The target is the G/U mismatch-specific uracil-DNA glycosylase from Actinomycetes.

Target sequence: MQGVSEDKFVSNRRPSPLGGRKPTKDDLAAFATDDPNAIDDILPADSSGLKMLIVGINPGLWTAAVNAPFARPGNRFWPSLHQAGLTDHQVDASCGLDPADEQQLLSRGIGLTNLIGRATVRADELSRQELREGAAHLIDRLAAIRPSAVAIAGITAFRTGYRLPKAQLGRQDTSLIEGWPADVALHVVPQPSGLNAHYQIPDLARIWREVWDSIDD

Starting binder sequence: MTVRELKRRARELLRLLDKDEYKMQDIQEFVRHVNRAIERRLRRGAPGAEEFSEEFDEIRYVHANSDDLAEFLEEMLKLLEKMERADQ

Here is the predicted structure of the unmutated complex.
């Protein structure tokens, strides 16, 4: 029982739009909208104690349909986070995010957001300007969130959003990014898509562990 | 796997997807095999190999969050057709 901050954890996240039901193909079309907040972030009510902020690019339609990050079956995010030891079980987000899983992430100091909140079918629906605006908006939010480290999951969108076309995976030199807070580390990690040919679950788990372990340095 | 075999596999996966009988593991394994076919061409210095590699990476990036695996597999087929023509 001890370890909870209050009598009972209360999530500020909206319930799954489908009420906990698994999306069908016919459900998904309704979630291709211009809503800039297609899913809710996983962020603490205050920013104290947040160690790692994981930043996706934008939600896909499945993710929007259930209001849970990385929700599509076959995405390697949740299995790799578990294999890295950052969750006590493999989270199943495919029908929504259980408040207990949200609570565990937050109690460990893990938050999740996206550069862009609009859900799309394809990544190329995001213009270069939209990526740049999302990148700038994240910087503005870091003053309030104040994580120890940010991990952006996708090198292609990172390069475009921050105008760093030669950036590589791994730890970034934040002095190259105007306005980036000097006390917030920045890492770019592989996109955890099930279609990634180069980074399987064990590779991603090693990378999550490396980022996590670096925070105490 | 040869390019011809990879094309046959992609068409099989499209059929399975249409019936909702596919396994994501099979799509992921297909992607790894395409990657290996491209890597072999890069090592040989085969004509077009760098362009195939770039197109392969772009297709995967565009569809990374997509639930439209049919479109993904169709684009992969078009890439494989280009690779097959370059081999001739």
């Amino acid at each position: 029982m001890q370890g909870v901050s209050e009598d009972k954890f209360v999530s500020n996240r909206r319930p799954s739009p489908l009420g906990g039901r698994k999306p069908t193909k016919d459900d998904l079309a309704a979630f291709a909208t211009d809503d800039p907040n297609a899913i809710d972030d996983i962020l603490p009510a205050d920013s104290s104690g947040l160690k790692m902020l994981i930043v996706g690019i934008n939600p896909g339609l499945w993710t929007a349909a259930v209001n849970a990050p990385f929700a599509r079956p076959g995405n390697r995010f949740w299995p790799s986070l578990h294999q890295a030891g950052l969750t006590d079980h493999q989270v199943d987000a495919s029908c929504g995010l259980d408040p207990a899983d949200e609570q565990q992430l937050l109690s460990r100091g893990i938050g999740l957001t996206n550069l862009i909140g609009r859900a799309t079918v394809r990544a190329d629906e995001l213009s270069r300007q939209e990526l740049r605006e999302g990148a700038a908006h994240l910087i503005d939010r870091l003053a309030a969130i104040r994580p120890s480290a940010v991990a952006i999951a996708g090198i292609t969108a990172f390069r475009t959003g921050y105008r760093l076309p030669k950036a590589q995976l791994g730890r970034q030199d934040t002095s190259l990014i105007e306005g980036w807070p000097a006390d917030v580390a920045l890492h770019v990690v592989p996109q955890p898509s099930g279609l990634n040919a180069h980074y399987q679950i064990p590779d991603l788990a090693r990378i999550w562990r490396e980022v996590w372990d670096s925070i105490d340095d | 796997m040869t390019v011809r075999e990879l094309k046959r596999r992609a068409r099989e996966l499209l059929r399975l997807l249409d019936k909702d009988e596919y396994k994501m593991q099979d799509i992921q394994e297909f992607v790894r095999h395409v990657n290996r076919a491209i890597e072999r061409r890069l090592r040989r210095g085969a004509p077009g190999a760098e362009e195939f590699s770039e197109e392969f990476d772009e297709i995967r990036y565009v569809h990374a969050n997509s639930d439209d695996l049919a479109e993904f597999l169709e684009e992969m087929l078009k890439l494989l057709e280009k690779m097959e023509r370059a081999d001739q």

Every structure and every effect on binding described here comes from computation rather than experiment.

## Trial 1: position 62

The first mutation is V to I at position 62 of the binder. The valine packs against target R122 and D124 and forms a backbone-to-backbone hydrogen bond with A123. The swap is predicted to be helpful, and this design becomes the parent for the next trial. Isoleucine keeps the same contacts, so its extra carbon probably just improves the fit.

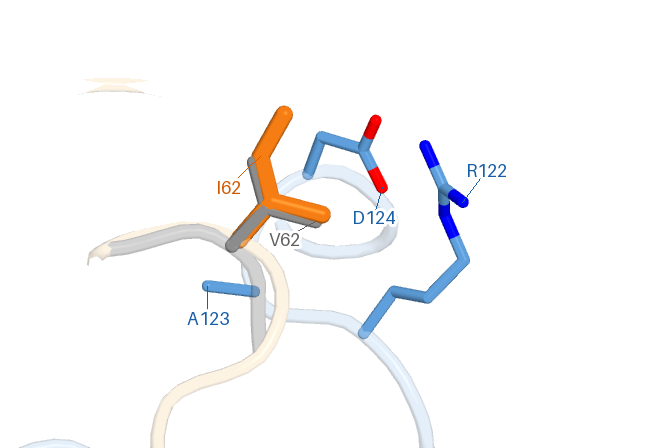
V to I at position 62 beside target R122, A123 and D124, with the old side chain gray, the new one orange and target residues blue. Only one of the repeated predictions is pictured each time, with dashes for its possible hydrogen bonds; only those that persist from model to model count as bonds in the text.

## Trial 2: position 61

Next comes Y to M at position 61, where the tyrosine rests on target A123 and T156. This is predicted to be harmful, so the tyrosine stays. Methionine reaches only T156. The lost contact need not be the cause: a long, flexible side chain may simply cost more to hold in place.

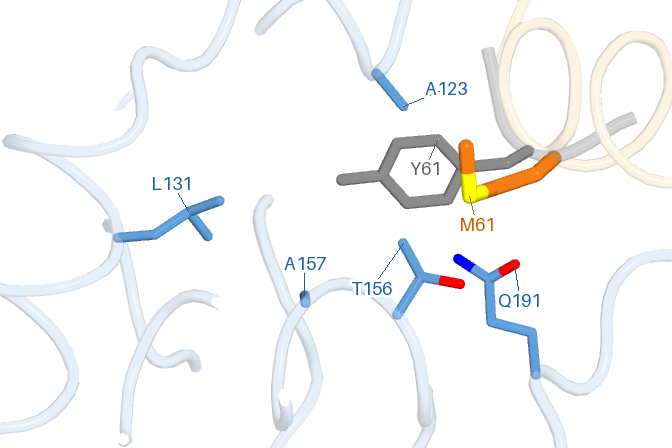
Y to M at position 61, near target A123 and T156.

## Trial 3: position 72

The binder's F72 packs against target L195, and the mutation is F to L at position 72. The prediction is that this is harmful, and it is dropped. Leucine still meets L195, but binder V31 and R60 lose target A197, and binder N65 loses its hydrogen bond to the backbone of target N58. The larger ring may brace the surrounding interface.

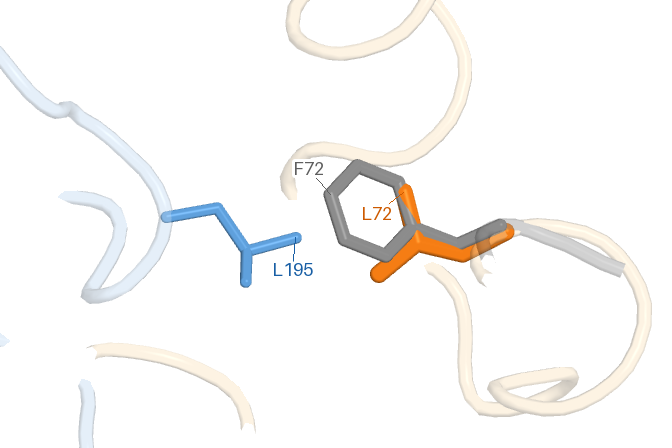
F to L at position 72, with target L195.

## Trial 4: position 66

This trial makes S to M at position 66, in a binder loop. The serine touches target V121, and its backbone hydrogen-bonds to target R72. The mutation is predicted to be very helpful and joins the parent.

Methionine keeps the backbone bond and packs against target R72, G74, N75, G194 and L195. It likely fills a space between two target loops that serine is too short to occupy, where glycines let a nonpolar chain approach the backbone. Its neighbors shift too. Binder N65 now touches target G60 and bonds to the backbone of T120 instead of N58. Binder D67 gives up target L28 and a salt bridge with R72, gaining a hydrogen bond to the backbone of target L61.

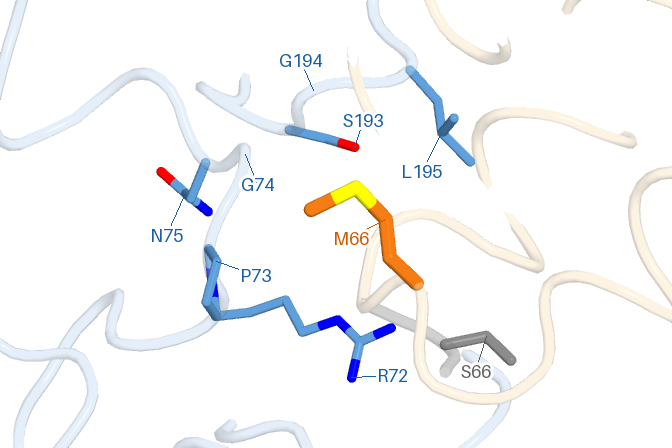
S to M at position 66, among target R72, G74, N75, G194 and L195.

## Trial 5: position 32

The mutation R to E at position 32 reverses a positive charge lying close to target R76, which is also positive. It is predicted to be harmless, but with no gain the parent stands. Glutamate removes the like-charge pairing and hydrogen-bonds to target Q200. Water may screen this spot enough that neither change counts for much.

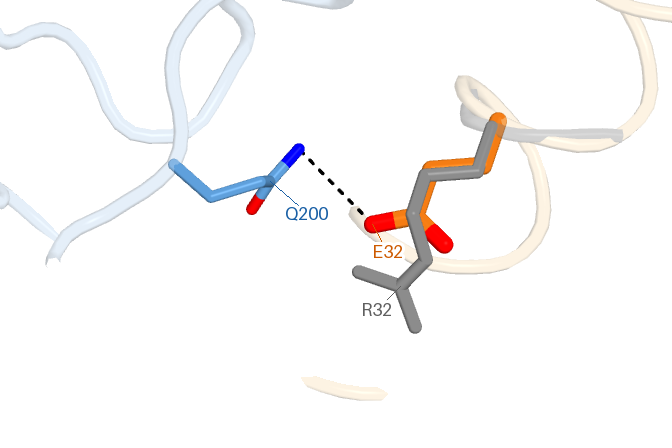
R to E at position 32, with target Q200.

## Trial 6: position 57

In D to A at position 57, the residue replaced only grazes target H198. The predicted effect is neutral, and the aspartate remains. Alanine makes no lasting target contact, while binder Y22 gains a hydrogen bond to target R72. The aspartate apparently contributes little in this parent.

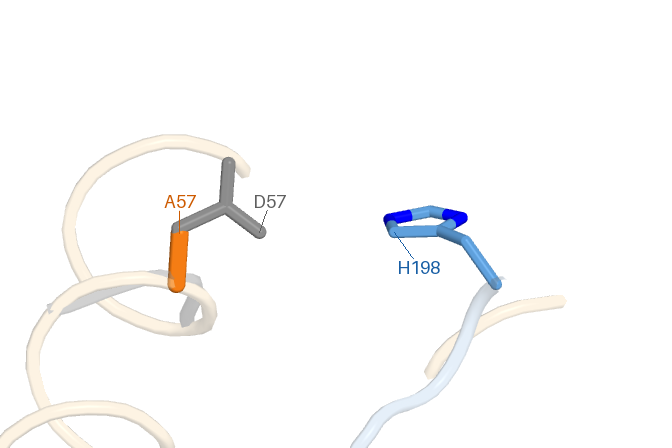
D to A at position 57, near target H198.

## Trial 7: positions 31 and 69

Two mutations arrive together: V to Y at position 31 and L to Y at position 69. The valine packs on target L195 and A197, and the leucine brushes target R72 and L195. The pair is predicted to be very harmful and is discarded. The binder can no longer be placed reliably, so there are no new contacts to read. Crowding around L195 is plausible, but neither tyrosine can be blamed individually.

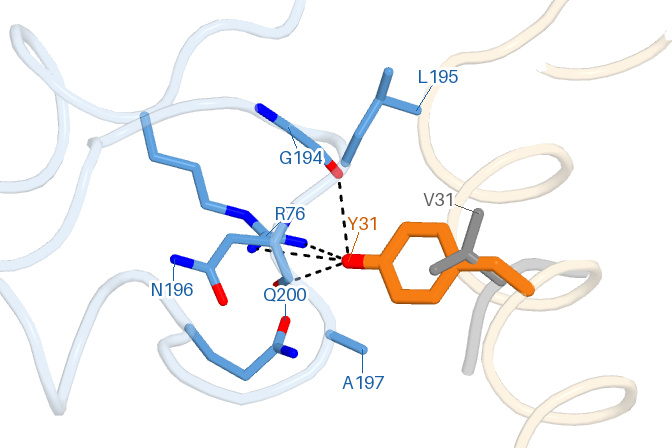
V to Y at position 31, with target residues including L195 and A197.

## Trial 8: positions 60 and 64

This trial combines R to T at position 60 with A to Q at position 64. The arginine lies against target A197 and hydrogen-bonds to H198, while the alanine's backbone bonds to target S193. Together they are predicted to be helpful, and both enter the parent.

Glutamine keeps the S193 bond and adds packing and a hydrogen bond with target Q191, whereas threonine only skims L195. Binder D57 now hydrogen-bonds to H198, and binder L69 packs on L195. The longer polar reach at 64 could explain the gain, but so could the rearrangement around 60.

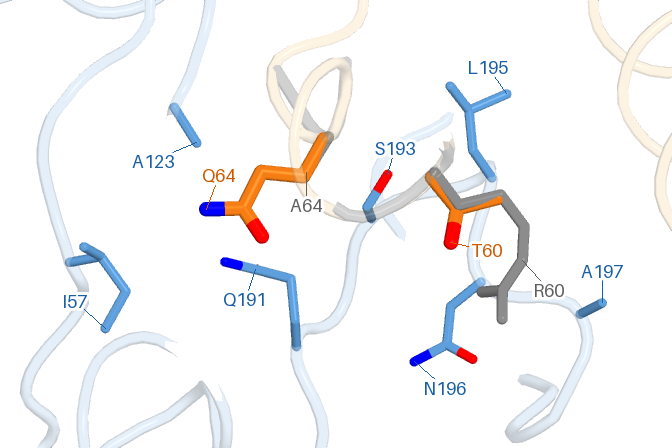
R to T at position 60 and A to Q at position 64, near target Q191, S193, L195 and A197.

## Trial 9: position 64

Now Q to E at position 64 puts a charge on the residue that contacts target Q191 and S193. This is predicted to be harmless, and glutamine is retained. Glutamate makes all the same contacts, suggesting that shape and the ability to accept a hydrogen bond matter more here than charge.

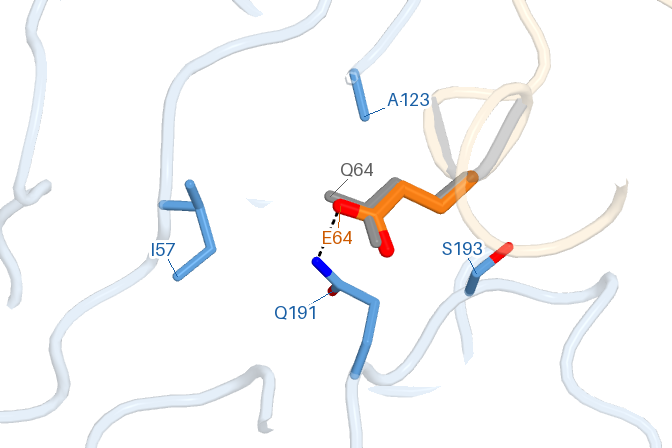
Q to E at position 64, beside target Q191 and S193.

## Trial 10: position 56

With F to Q at position 56, a polar chain replaces a ring that packs on target A197. The prediction is neutral, leaving the parent unchanged. Glutamine also reaches A197, and binder T60 settles against target L195. This contact does not seem to require an aromatic ring.

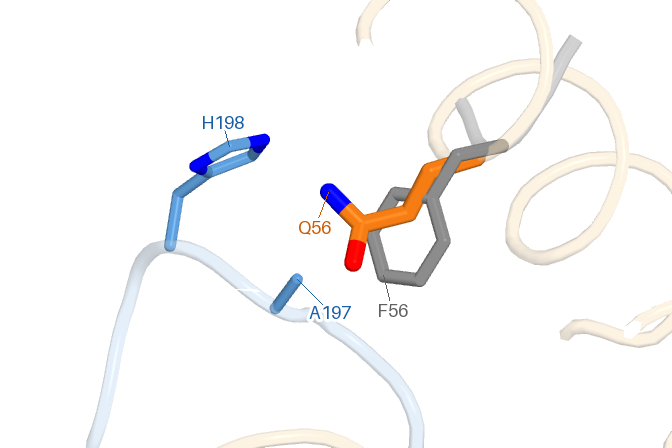
F to Q at position 56, near target A197 and H198.

## Trial 11: position 71

Binder E71 forms a salt bridge with target R122, and the trial makes E to M at position 71. The change is predicted to be harmless, though it is not adopted. Methionine hardly meets R122. The bridge may be dispensable because binder E75 also pairs with that arginine.

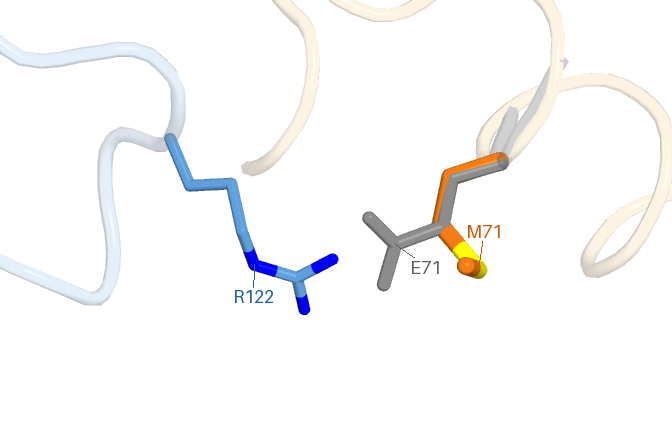
E to M at position 71, with target R122.

## Trial 12: position 61

The tyrosine on target A123 and T156 is revisited through Y to V at position 61. Valine is predicted to be harmless, and the parent keeps its tyrosine. Like methionine, valine touches only T156, so losing A123 does not by itself explain trial 2. A compact, rigid side chain may suit the site better than a flexible one, although the parent has also changed since then.

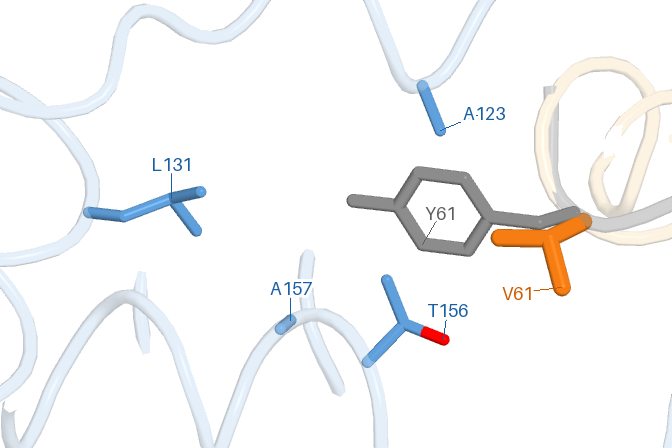
Y to V at position 61, near target A123 and T156.

## Trial 13: position 35

The mutation N to H at position 35 alters a residue that packs on target A197. Its predicted effect is neutral, so it is not carried forward. Histidine touches both A197 and H198, but the added contact is perhaps too superficial to matter.

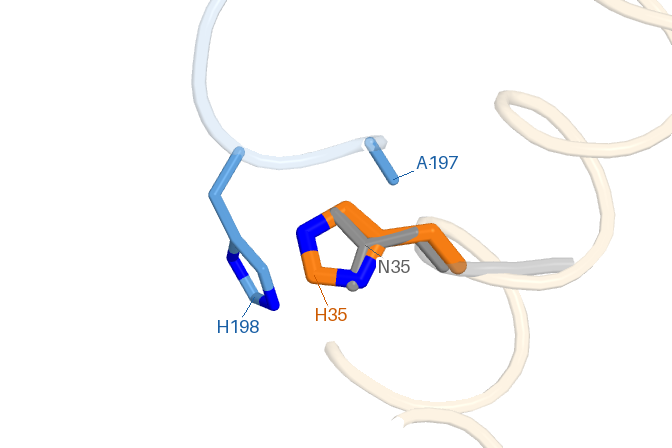
N to H at position 35, beside target A197 and H198.

## Trial 14: position 35

The same asparagine, still on target A197, is replaced in N to Y at position 35. Tyrosine is likewise predicted to be harmless, and asparagine stays. This ring also spans A197 and H198, which suggests that the site has room for bulk without rewarding it.

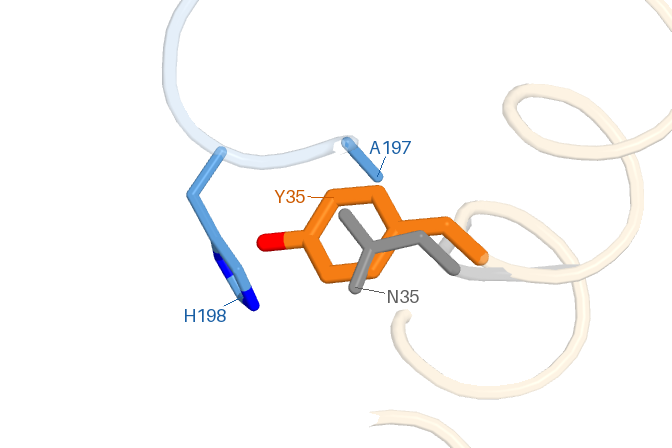
N to Y at position 35, beside target A197 and H198.

## Trial 15: position 28

Binder Q28 hydrogen-bonds to the backbones of target G74 and G194 and packs on G194. The mutation, Q to M at position 28, is predicted to be harmless and is not kept. Methionine loses those bonds but packs on both glycines, while binder L69 slips off target L195. Nonpolar packing may roughly offset the losses.

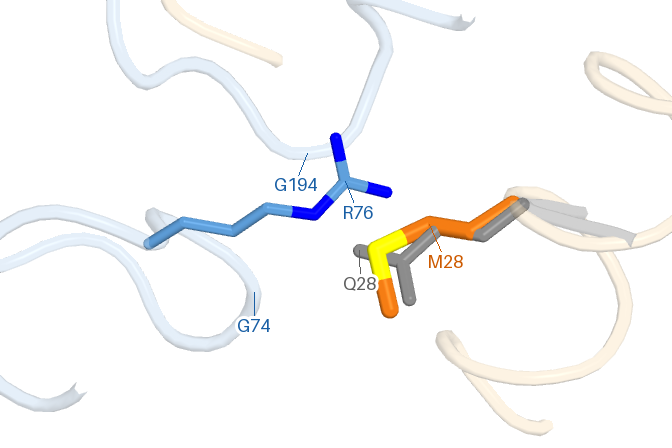
Q to M at position 28, near target G74, R76 and G194.

## Trial 16: position 61

The mutation Y to F at position 61 removes the hydroxyl from the ring lying on target A123 and T156. The predicted outcome is neutral, and tyrosine remains. Phenylalanine preserves both contacts, so the hydroxyl appears unnecessary.

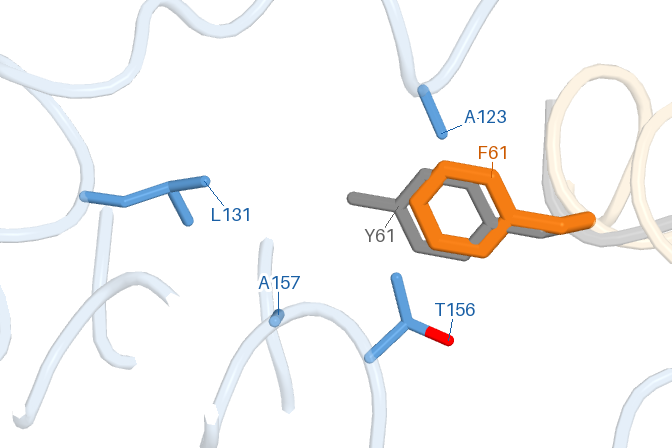
Y to F at position 61, against target A123 and T156.

## What the predictions favor

The best design is the parent formed in trial 8, carrying T60, I62, Q64 and M66. Its interface is modelled with confidence, and it is predicted to bind far better than the starting design.

Final binder sequence: MTVRELKRRARELLRLLDKDEYKMQDIQEFVRHVNRAIERRLRRGAPGAEEFSEEFDEITYIHQNMDDLAEFLEEMLKLLEKMERADQ

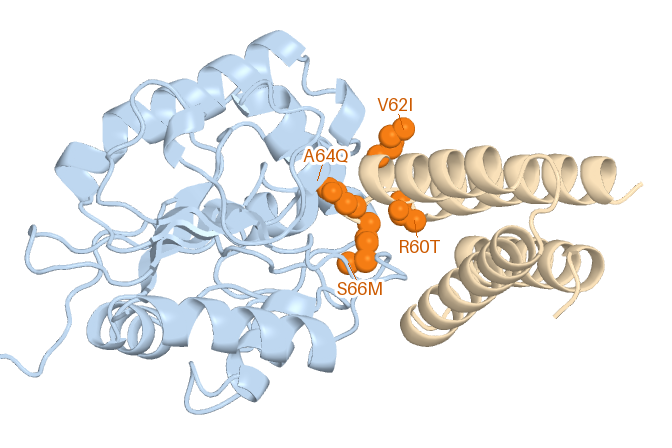
The whole final complex, with the target pale blue, the binder pale orange and side chains that differ from the start as orange spheres.

The predictions most clearly favor a long nonpolar side chain, methionine, at binder position 66, between the target loops bearing G74 and L195. They also favor isoleucine at 62, against target R122 and D124, and phenylalanine over leucine at 72, against target L195. Glutamine or glutamate at 64 reaches target Q191, though the benefit is seen only alongside threonine at 60.

Binder positions 28, 32, 35, 56, 57 and 71 tolerate the replacements tried without any predicted gain, and 61 accepts an aromatic ring or valine. The changes to avoid are methionine at 61, leucine at 72, and tyrosines at 31 and 69 together.